Designing a minibinder against a STAS domain-containing protein

An exposed strand edge offers backbone hydrogen bonds, but water satisfies these too, so a binder must also suit the side chains around it. That was the problem posed by this site on a STAS domain-containing protein from unclassified Armatimonadota, where a strand ran beside a helix and nonpolar residues lay among charged, mostly basic, ones.

Target sequence: MSRQGDSCFEIRLRNAEGIPIVQVVGNMTRAALKTVRLILERLASAGHYHVVLNIERVHNINWKLLTGLAGAVRSIRQHYGVVDLVPSRENVQELLQADRIGRLFRISLSERHAISRIKKLPRPPDKVSDTSARLK

Starting binder, 71 residues: MSASEKNGELTFRLSEAAIERARRKAREEAGEGEEVTEEEVDEVILREARRFLRRVFGGSLRWLARREARR

A model of the two together, with the target as the first chain:
Amino acid sequence: MSRQGDSCFEIRLRNAEGIPIVQVVGNMTRAALKTVRLILERLASAGHYHVVLNIERVHNINWKLLTGLAGAVRSIRQHYGVVDLVPSRENVQELLQADRIGRLFRISLSERHAISRIKKLPRPPDKVSDTSARLK
Amino acid sequence: MSASEKNGELTFRLSEAAIERARRKAREEAGEGEEVTEEEVDEVILREARRFLRRVFGGSLRWLARREARR
């Protein structure tokens, strides 16, 4: 109906037993991606290195735009974390065939599965010896 | 942009009205006679999102602080 509605989005943050779930609903615009990047950076700053990014309710995914999250995802991986991506069923095959996306994200077929897999991961080391974590 | 918090879920929504407000502000900042690019509108939106997230996350990540229940 309205073409202006094509820019609208929601971002929902949830806590599943200490695991942050970042969900995007609607259109994955450039502004939406930049907002997700800010959220991931803030979560990493707060010590959350196992994060679920749920895009099940995002319409036409431009997977090239997802690489715009590479810096934030790399920061999480430097702390031995993971960003677990949950696509819609319509998009999952395309994403599994995109090597660049698979190198950035782990891909889970549902949010429940992503949470279960994260709960089985060993914890990140208590102390990271890079310069940003030295202090202590 | 608007945000709400219900039952531990934080929602950020960018409505059509918020987009139009951002476009108008981008035009004001560019000055009379200047064309406004979509990148300039995006930067206004992101500036508003950053300000809002800073206010909300400055005290709101407390709902994520229940890590001790992991065990």

All structures and outcomes were computed rather than measured, with each effect judged by comparing predicted interfaces.

At the start, Leu10, Phe12 and Leu14 in the binder's second strand made backbone hydrogen bonds with target Leu13, Ile11 and Phe9, respectively. The binder's first helix met the target's N-terminal end, its second lay along the target helix bearing Lys34 and Leu38, and its third reached target Asn15 and Pro20. Each variant was made from, and compared with, the best design so far, called the incumbent.

Variant 1. Changing binder glutamate 9 to glutamine, phenylalanine 12 to tyrosine, glutamate 16 to aspartate and arginine 54 to aspartate was predicted to be neutral. Gln9 gave up a salt bridge to target Arg14, and the shorter Asp16 only grazed target Gln4 and Gly5. In exchange, Tyr12 reached target Thr35, and Asp54 in the second helix paired with target Arg42. Gains and losses may have cancelled, and the starting design remained the incumbent.

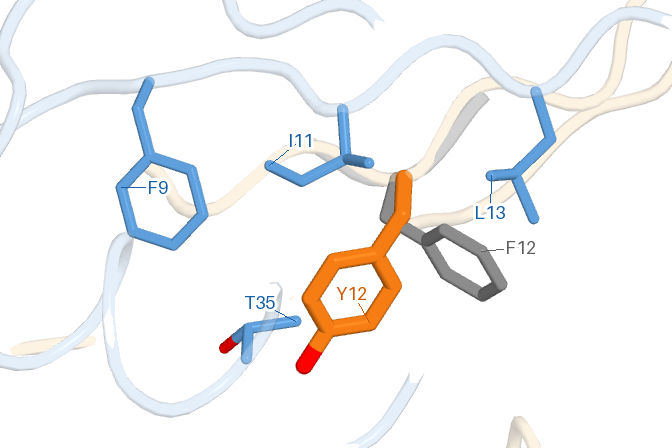
Binder phenylalanine 12 to tyrosine, with the old side chain in gray, the new one in orange, and target Phe9, Ile11, Leu13 and Thr35 in blue. Throughout, dashed lines are the polar contacts of just the one model drawn; some don't hold up in repeat predictions, and the text doesn't count them.

Variant 2. With phenylalanine 12 to aspartate, isoleucine 19 to valine, leucine 46 to serine and arginine 50 to glutamate, the design ranked worse. It could not be placed reliably on the target, so its contacts were unknown. Plausibly, aspartate, a poor strand former, weakened the pairing with target Ile11, while the second helix lost packing against target Lys34 and Leu38.

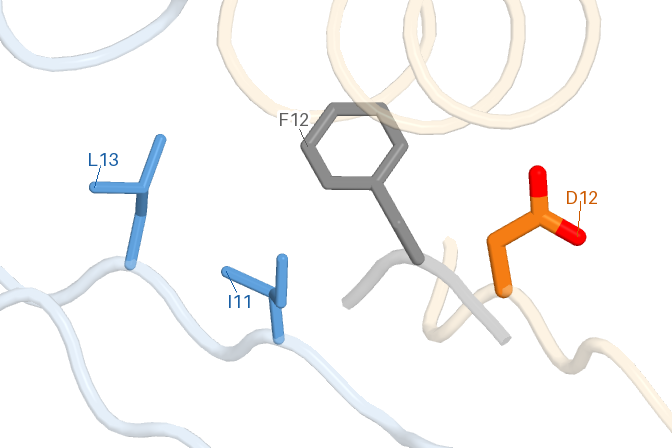
Binder phenylalanine 12 to aspartate, laid onto the incumbent's pose beside target Ile11 and Leu13.

Variant 3. Arginine 13 to glutamate, together with glutamate 43 to glutamine, was predicted to be deleterious. Arg13 on the binder strand had formed a salt bridge with target Glu10, as had Glu43 in the second helix with target Lys34. Both disappeared, and Glu13 now set an acid near an acid. Poorer charge matching was a likely cause, though neither substitution was tested alone.

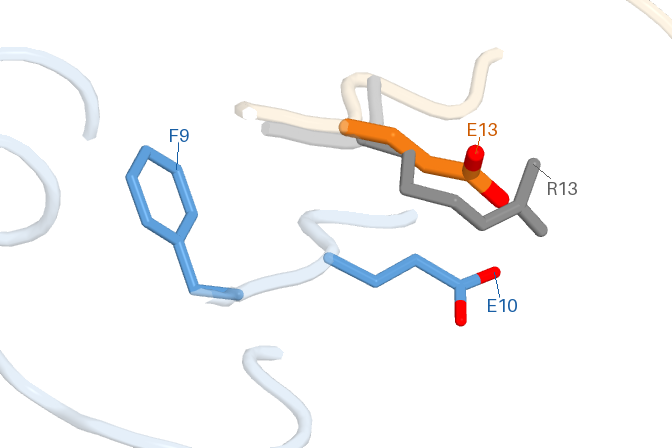
Binder arginine 13 to glutamate, with target Phe9 and Glu10.

Variant 4. After glycine 8 to alanine and leucine 46 to glutamate, the modelled interface deteriorated. Loop position 8 stayed at the margin of the site, while Glu46 replaced leucine's packing against target Lys34 with a salt bridge. A lysine offers a hydrocarbon stem as well as a charge, and covering that stem may have been worth more than an ion pair competing with water.

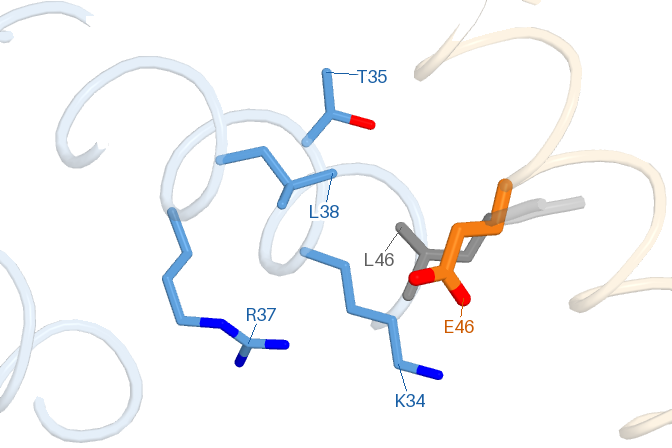
Binder leucine 46 to glutamate, facing target Lys34, Thr35, Arg37 and Leu38.

Variant 5. Glutamate 9 to valine, leucine 61 to alanine, tryptophan 63 to glutamine and arginine 71 to glutamine together ranked worse. Val9 still rested against target Arg12 and Arg14, position 61 remained peripheral, and Gln71 removed a positive charge from near target Arg123. The conspicuous loss was in the third helix, where Trp63 had covered target Leu13, Arg14 and Asn15 and hydrogen-bonded to the last. Gln63 held no lasting contact, suggesting that the broad ring was missed.

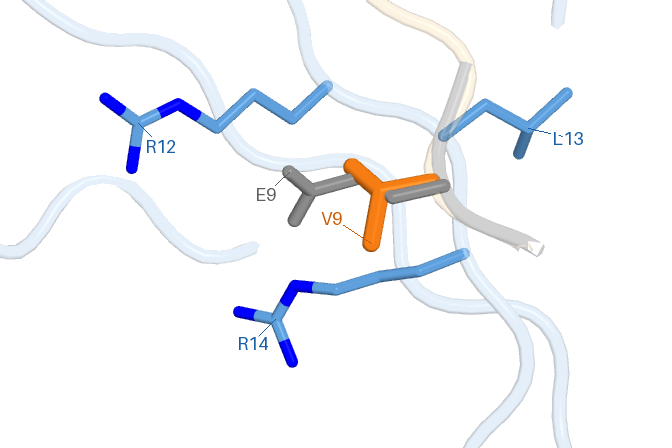
Binder glutamate 9 to valine, beside target Arg12, Leu13 and Arg14.

Variant 6. Combining glutamate 9 to serine, aspartate 42 to proline, leucine 46 to threonine and leucine 64 to glutamate was predicted to be strongly deleterious. No dependable bound arrangement emerged. Binder Leu64 had nestled against target Asn15, Pro20 and His48, where a carboxylate might be costly to strip of water. Proline and threonine could also have destabilized the binder's second helix.

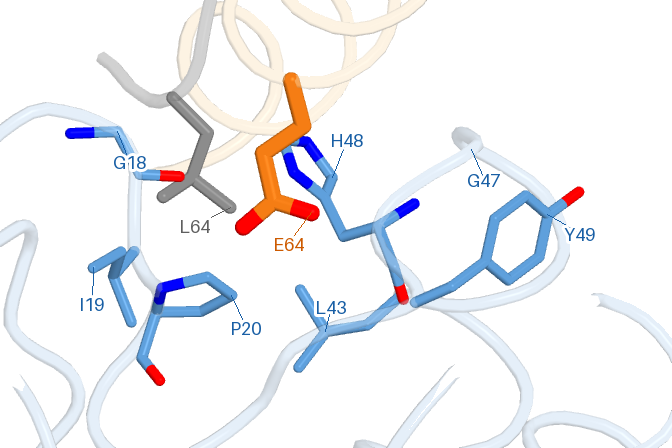
Binder leucine 64 to glutamate, laid onto the incumbent's pose near target Pro20, Leu43 and His48.

Variant 7. The pair serine 15 to tryptophan and glutamate 16 to threonine ranked worse. In the incumbent, loop residue Ser15 had brushed target Cys8, while Glu16 lay against target Gln4 and hydrogen-bonded to the backbone of Gly5. The variant's placement was uncertain, so crowding by tryptophan and the shorter reach of threonine remained conjectures.

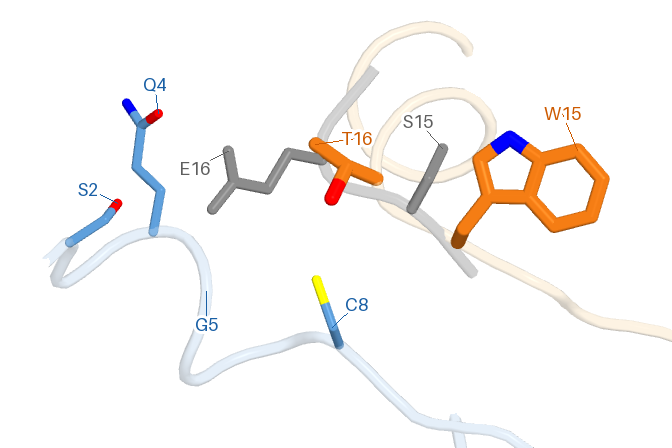
Binder serine 15 to tryptophan and glutamate 16 to threonine, laid onto the incumbent's pose with target Ser2, Gln4, Gly5 and Cys8.

Variant 8. Glutamate 9 to aspartate, glutamate 16 to aspartate, alanine 49 to isoleucine and leucine 64 to tyrosine came next, and the modelled interface deteriorated. The complex was too uncertain for contacts to be read. The shortened acids may have fallen short of target Arg14 and Gly5, or the larger residues may have fitted poorly near target Thr35 and Pro20.

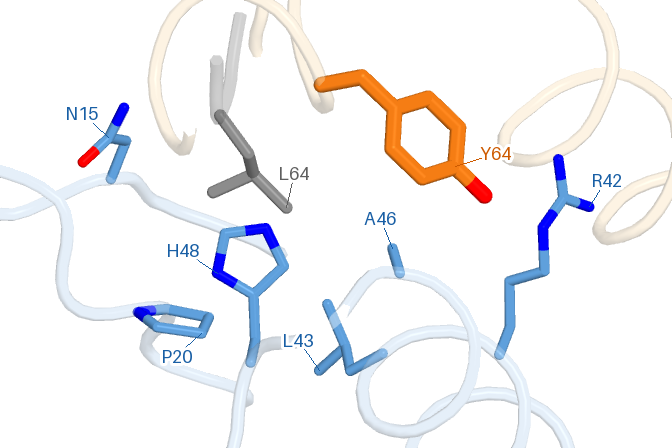
Binder leucine 64 to tyrosine, laid onto the incumbent's pose near target Asn15, Pro20, Leu43 and His48.

Variant 9. Arginine 13 to tryptophan with leucine 64 to tyrosine ranked far worse. Again the binder had no trustworthy position. Tryptophan could not supply the charge that had paired with target Glu10, and tyrosine put a rigid, polar-tipped ring where leucine had met target Pro20, so separate parts of the interface may have suffered at once.

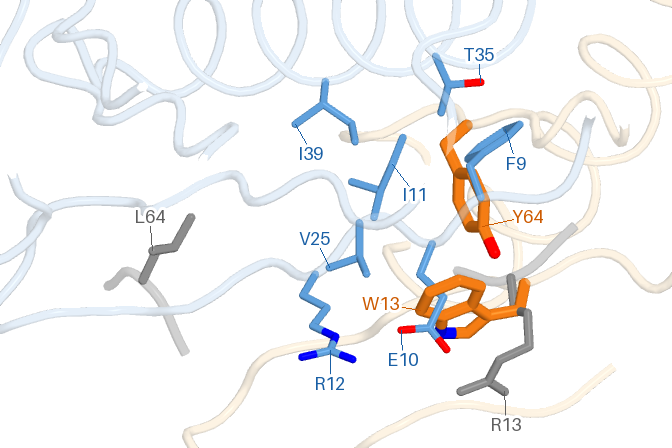
Binder arginine 13 to tryptophan and leucine 64 to tyrosine, laid onto the incumbent's pose, with target residues including Phe9, Glu10, Ile11 and Arg12.

Variant 10. The substitutions arginine 50 to phenylalanine and leucine 64 to phenylalanine were predicted to be deleterious. Binder Arg50 had leaned on target Leu38, but the new rings could not be located with confidence. Both were nonpolar, which suggested that hydrophobicity alone was insufficient and that shape mattered at one or both positions.

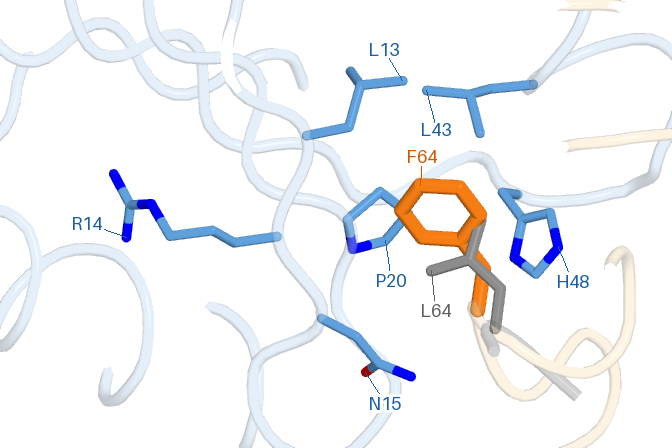
Binder leucine 64 to phenylalanine, with target residues including Asn15, Pro20, Leu43 and His48.

Variant 11. A design carrying phenylalanine 12 to tyrosine, glutamate 20 to histidine, alanine 49 to valine and leucine 64 to aspartate ranked worse. Val49 gained packing against target Thr35 and position 20 stayed off the interface, but Asp64 lost the leucine's contacts. The binder also shifted, and its Arg13 no longer bridged to target Glu10. Since Tyr12 had appeared in a neutral variant, Asp64 was the likelier cause.

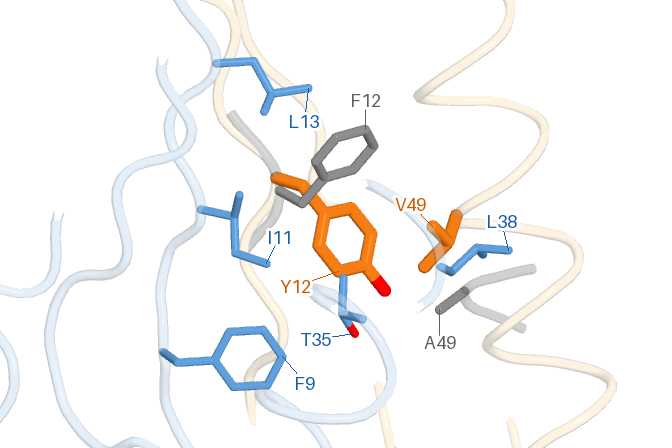
Binder phenylalanine 12 to tyrosine and alanine 49 to valine, with target Phe9, Ile11, Leu13, Thr35 and Leu38.

Variant 12. With glutamate 16 to arginine and tryptophan 63 to glutamine, the modelled interface deteriorated. Arg16 still touched target Gln4 but lacked the hydrogen bond to Gly5, and Gln63 again let go of target Leu13, Arg14 and Asn15. The echo of variant 5 pointed toward the loss of tryptophan without isolating it.

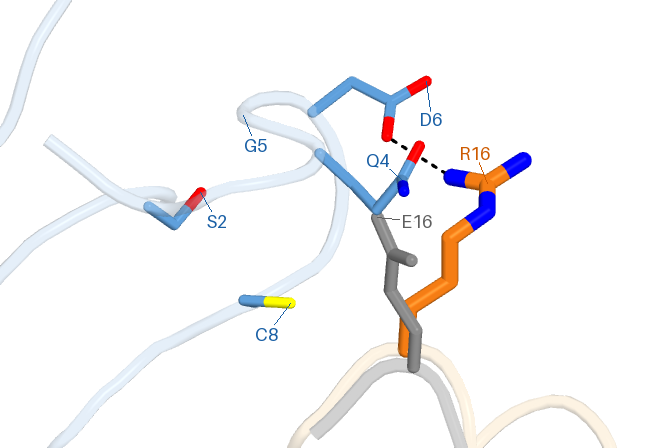
Binder glutamate 16 to arginine, near target Ser2, Gln4, Gly5, Asp6 and Cys8.

Variant 13. Glycine 8 to leucine, phenylalanine 12 to aspartate, aspartate 42 to lysine and alanine 49 to valine were jointly predicted to be strongly deleterious. With no reliable geometry, explanations were tentative. As in variant 2, Asp12 would have brought a charge toward the nonpolar target Ile11 and Leu13, while Lys42 might have been repelled by target Arg30. The starting design was still the incumbent.

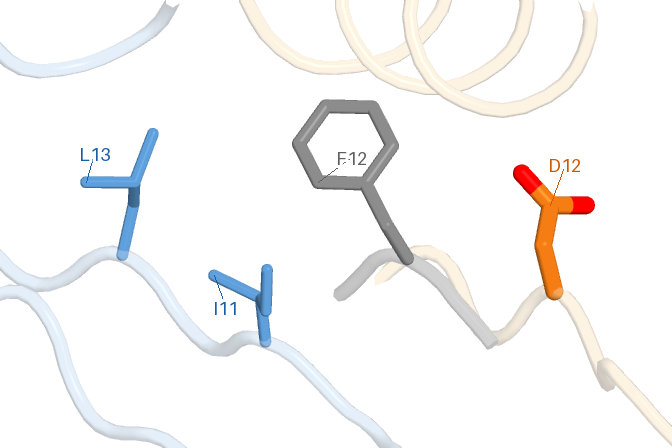
Binder phenylalanine 12 to aspartate, superimposed on the incumbent's pose next to target Ile11 and Leu13.

Variant 14. Leucine 10 to phenylalanine with arginine 67 to serine ranked far better, and both were carried forward. Position 67 in the third helix had no stable contact before or after. Phe10 kept the backbone hydrogen bond to target Leu13 but not leucine's packing against it, so the substituted residues' own contacts did not explain the gain. Elsewhere, binder Phe12 settled against target Phe9 and binder Ala49 against target Thr35, while binder Phe52 replaced Phe57 against target Leu13. The new ring may have reorganized the binder's nonpolar face, though Ser67 could have contributed. The gain came despite losing the salt bridge from binder Glu9 to target Arg14.

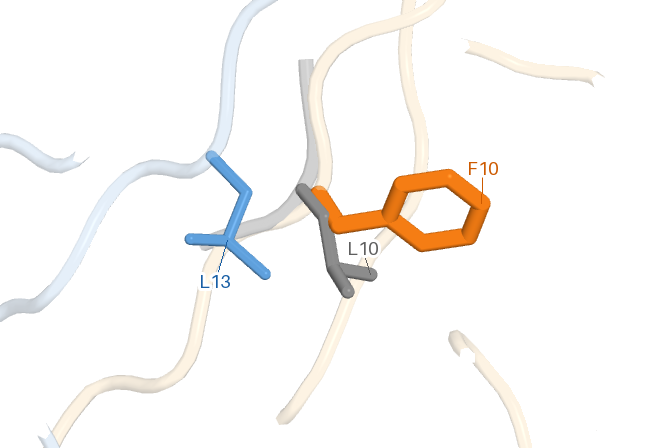
Binder leucine 10 to phenylalanine, beside target Leu13.

Variant 15. When the new incumbent received glutamate 9 to valine, leucine 14 to methionine, arginine 66 to phenylalanine and arginine 71 to glutamine, the modelled interface improved, and all four were kept. Val9 retained contact with target Arg14 but not Arg12, and Met14 preserved both the backbone bond and the packing with target Phe9. Phe66 and Gln71 only skimmed target Asn15 and Arg123, respectively, while binder Arg70 gained contact with target Gly18. Valine's preference for strands may have helped, but no substitution could be credited alone. Val9 and Gln71 had also been in variant 5, which made them less likely causes of that decline.

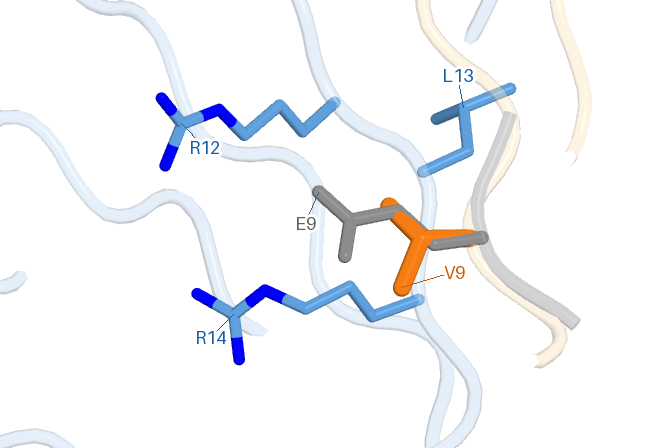
Binder glutamate 9 to valine, alongside target Arg12, Leu13 and Arg14.

Variant 16. Threonine 11 to leucine plus leucine 53 to glutamine ranked far worse, and neither was kept. On the strand, Leu11 maintained contact with target Glu10 and added Arg12. In the second helix, Leu53 had sat against target Leu38 and Ile39, whereas Gln53 met Arg42 instead. The incumbent's salt bridge from binder Asp42 to target Arg30 also vanished. A polar amide was probably a poor replacement on that hydrophobic patch, although Leu11 could not be excluded as a cause.

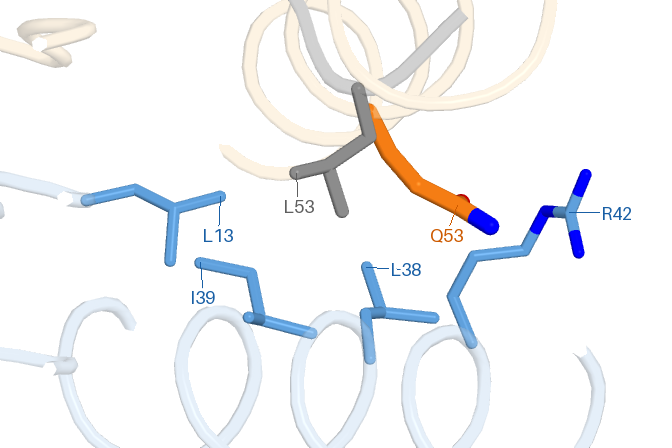
Binder leucine 53 to glutamine, with target Leu13, Leu38, Ile39 and Arg42.

Variant 17. Glutamate 20 to glutamine and arginine 54 to lysine were predicted to be neutral, leaving the incumbent in place. Position 20 in the first helix stayed clear of the target, and Lys54, like the arginine, scarcely reached target Arg42. Conservative changes at the periphery apparently mattered little.

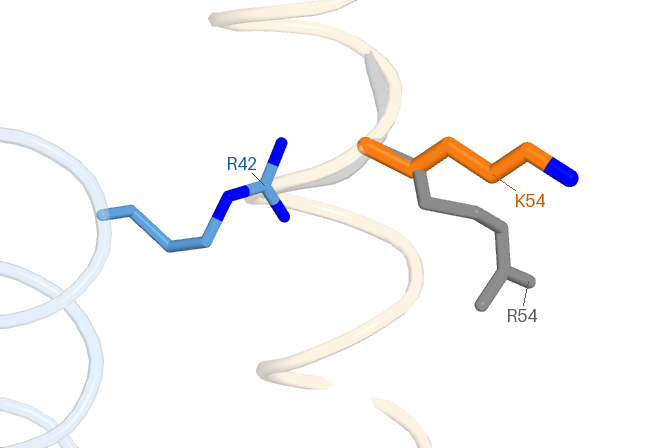
Binder arginine 54 to lysine, near target Arg42.

The best design overall was variant 15, which ranked far better than the start and had a confidently predicted interface. It carried Phe10 and Ser67 from variant 14, together with Val9, Met14, Phe66 and Gln71.

Final sequence: MSASEKNGVFTFRMSEAAIERARRKAREEAGEGEEVTEEEVDEVILREARRFLRRVFGGSLRWLAFSEARQ

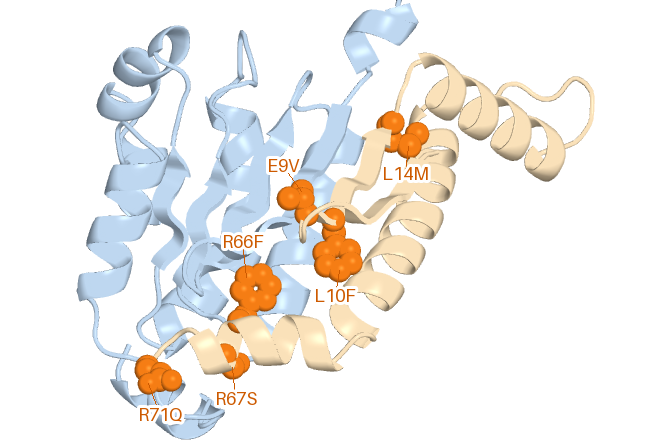
The whole final complex, with the target in pale blue, the binder in pale orange and the side chains that differ from the start as orange spheres.

For this target, the predictions favored a binder strand paired through positions 10, 12 and 14 with target Leu13, Ile11 and Phe9. The best version had aromatic rings at 10 and 12, a flexible nonpolar side chain at 14, and arginine at 13 opposite target Glu10, while position 9 needed no charge. Beside the strand, they favored a hydrophobic face on the second helix, with binder Leu46 against target Lys34, Phe52 and Val56 against target Leu13, Leu53 against target Leu38 and Ile39, and Phe57 against target Arg42 and Leu43. Acids sat at the edges, with binder Glu16 by target Gln4 and binder Asp42 paired with target Arg30. Every variant that replaced binder Trp63 or Leu64 ranked worse, although neither residue was among the final design's steady contacts.

The predictions disfavored variants with aspartate at binder position 12, polar residues at 46 or 53, or no positive charge at 13. Because substitutions always came in groups, these preferences were inferences, but together they favored preserving strand pairing and well-fitted nonpolar packing over adding salt bridges.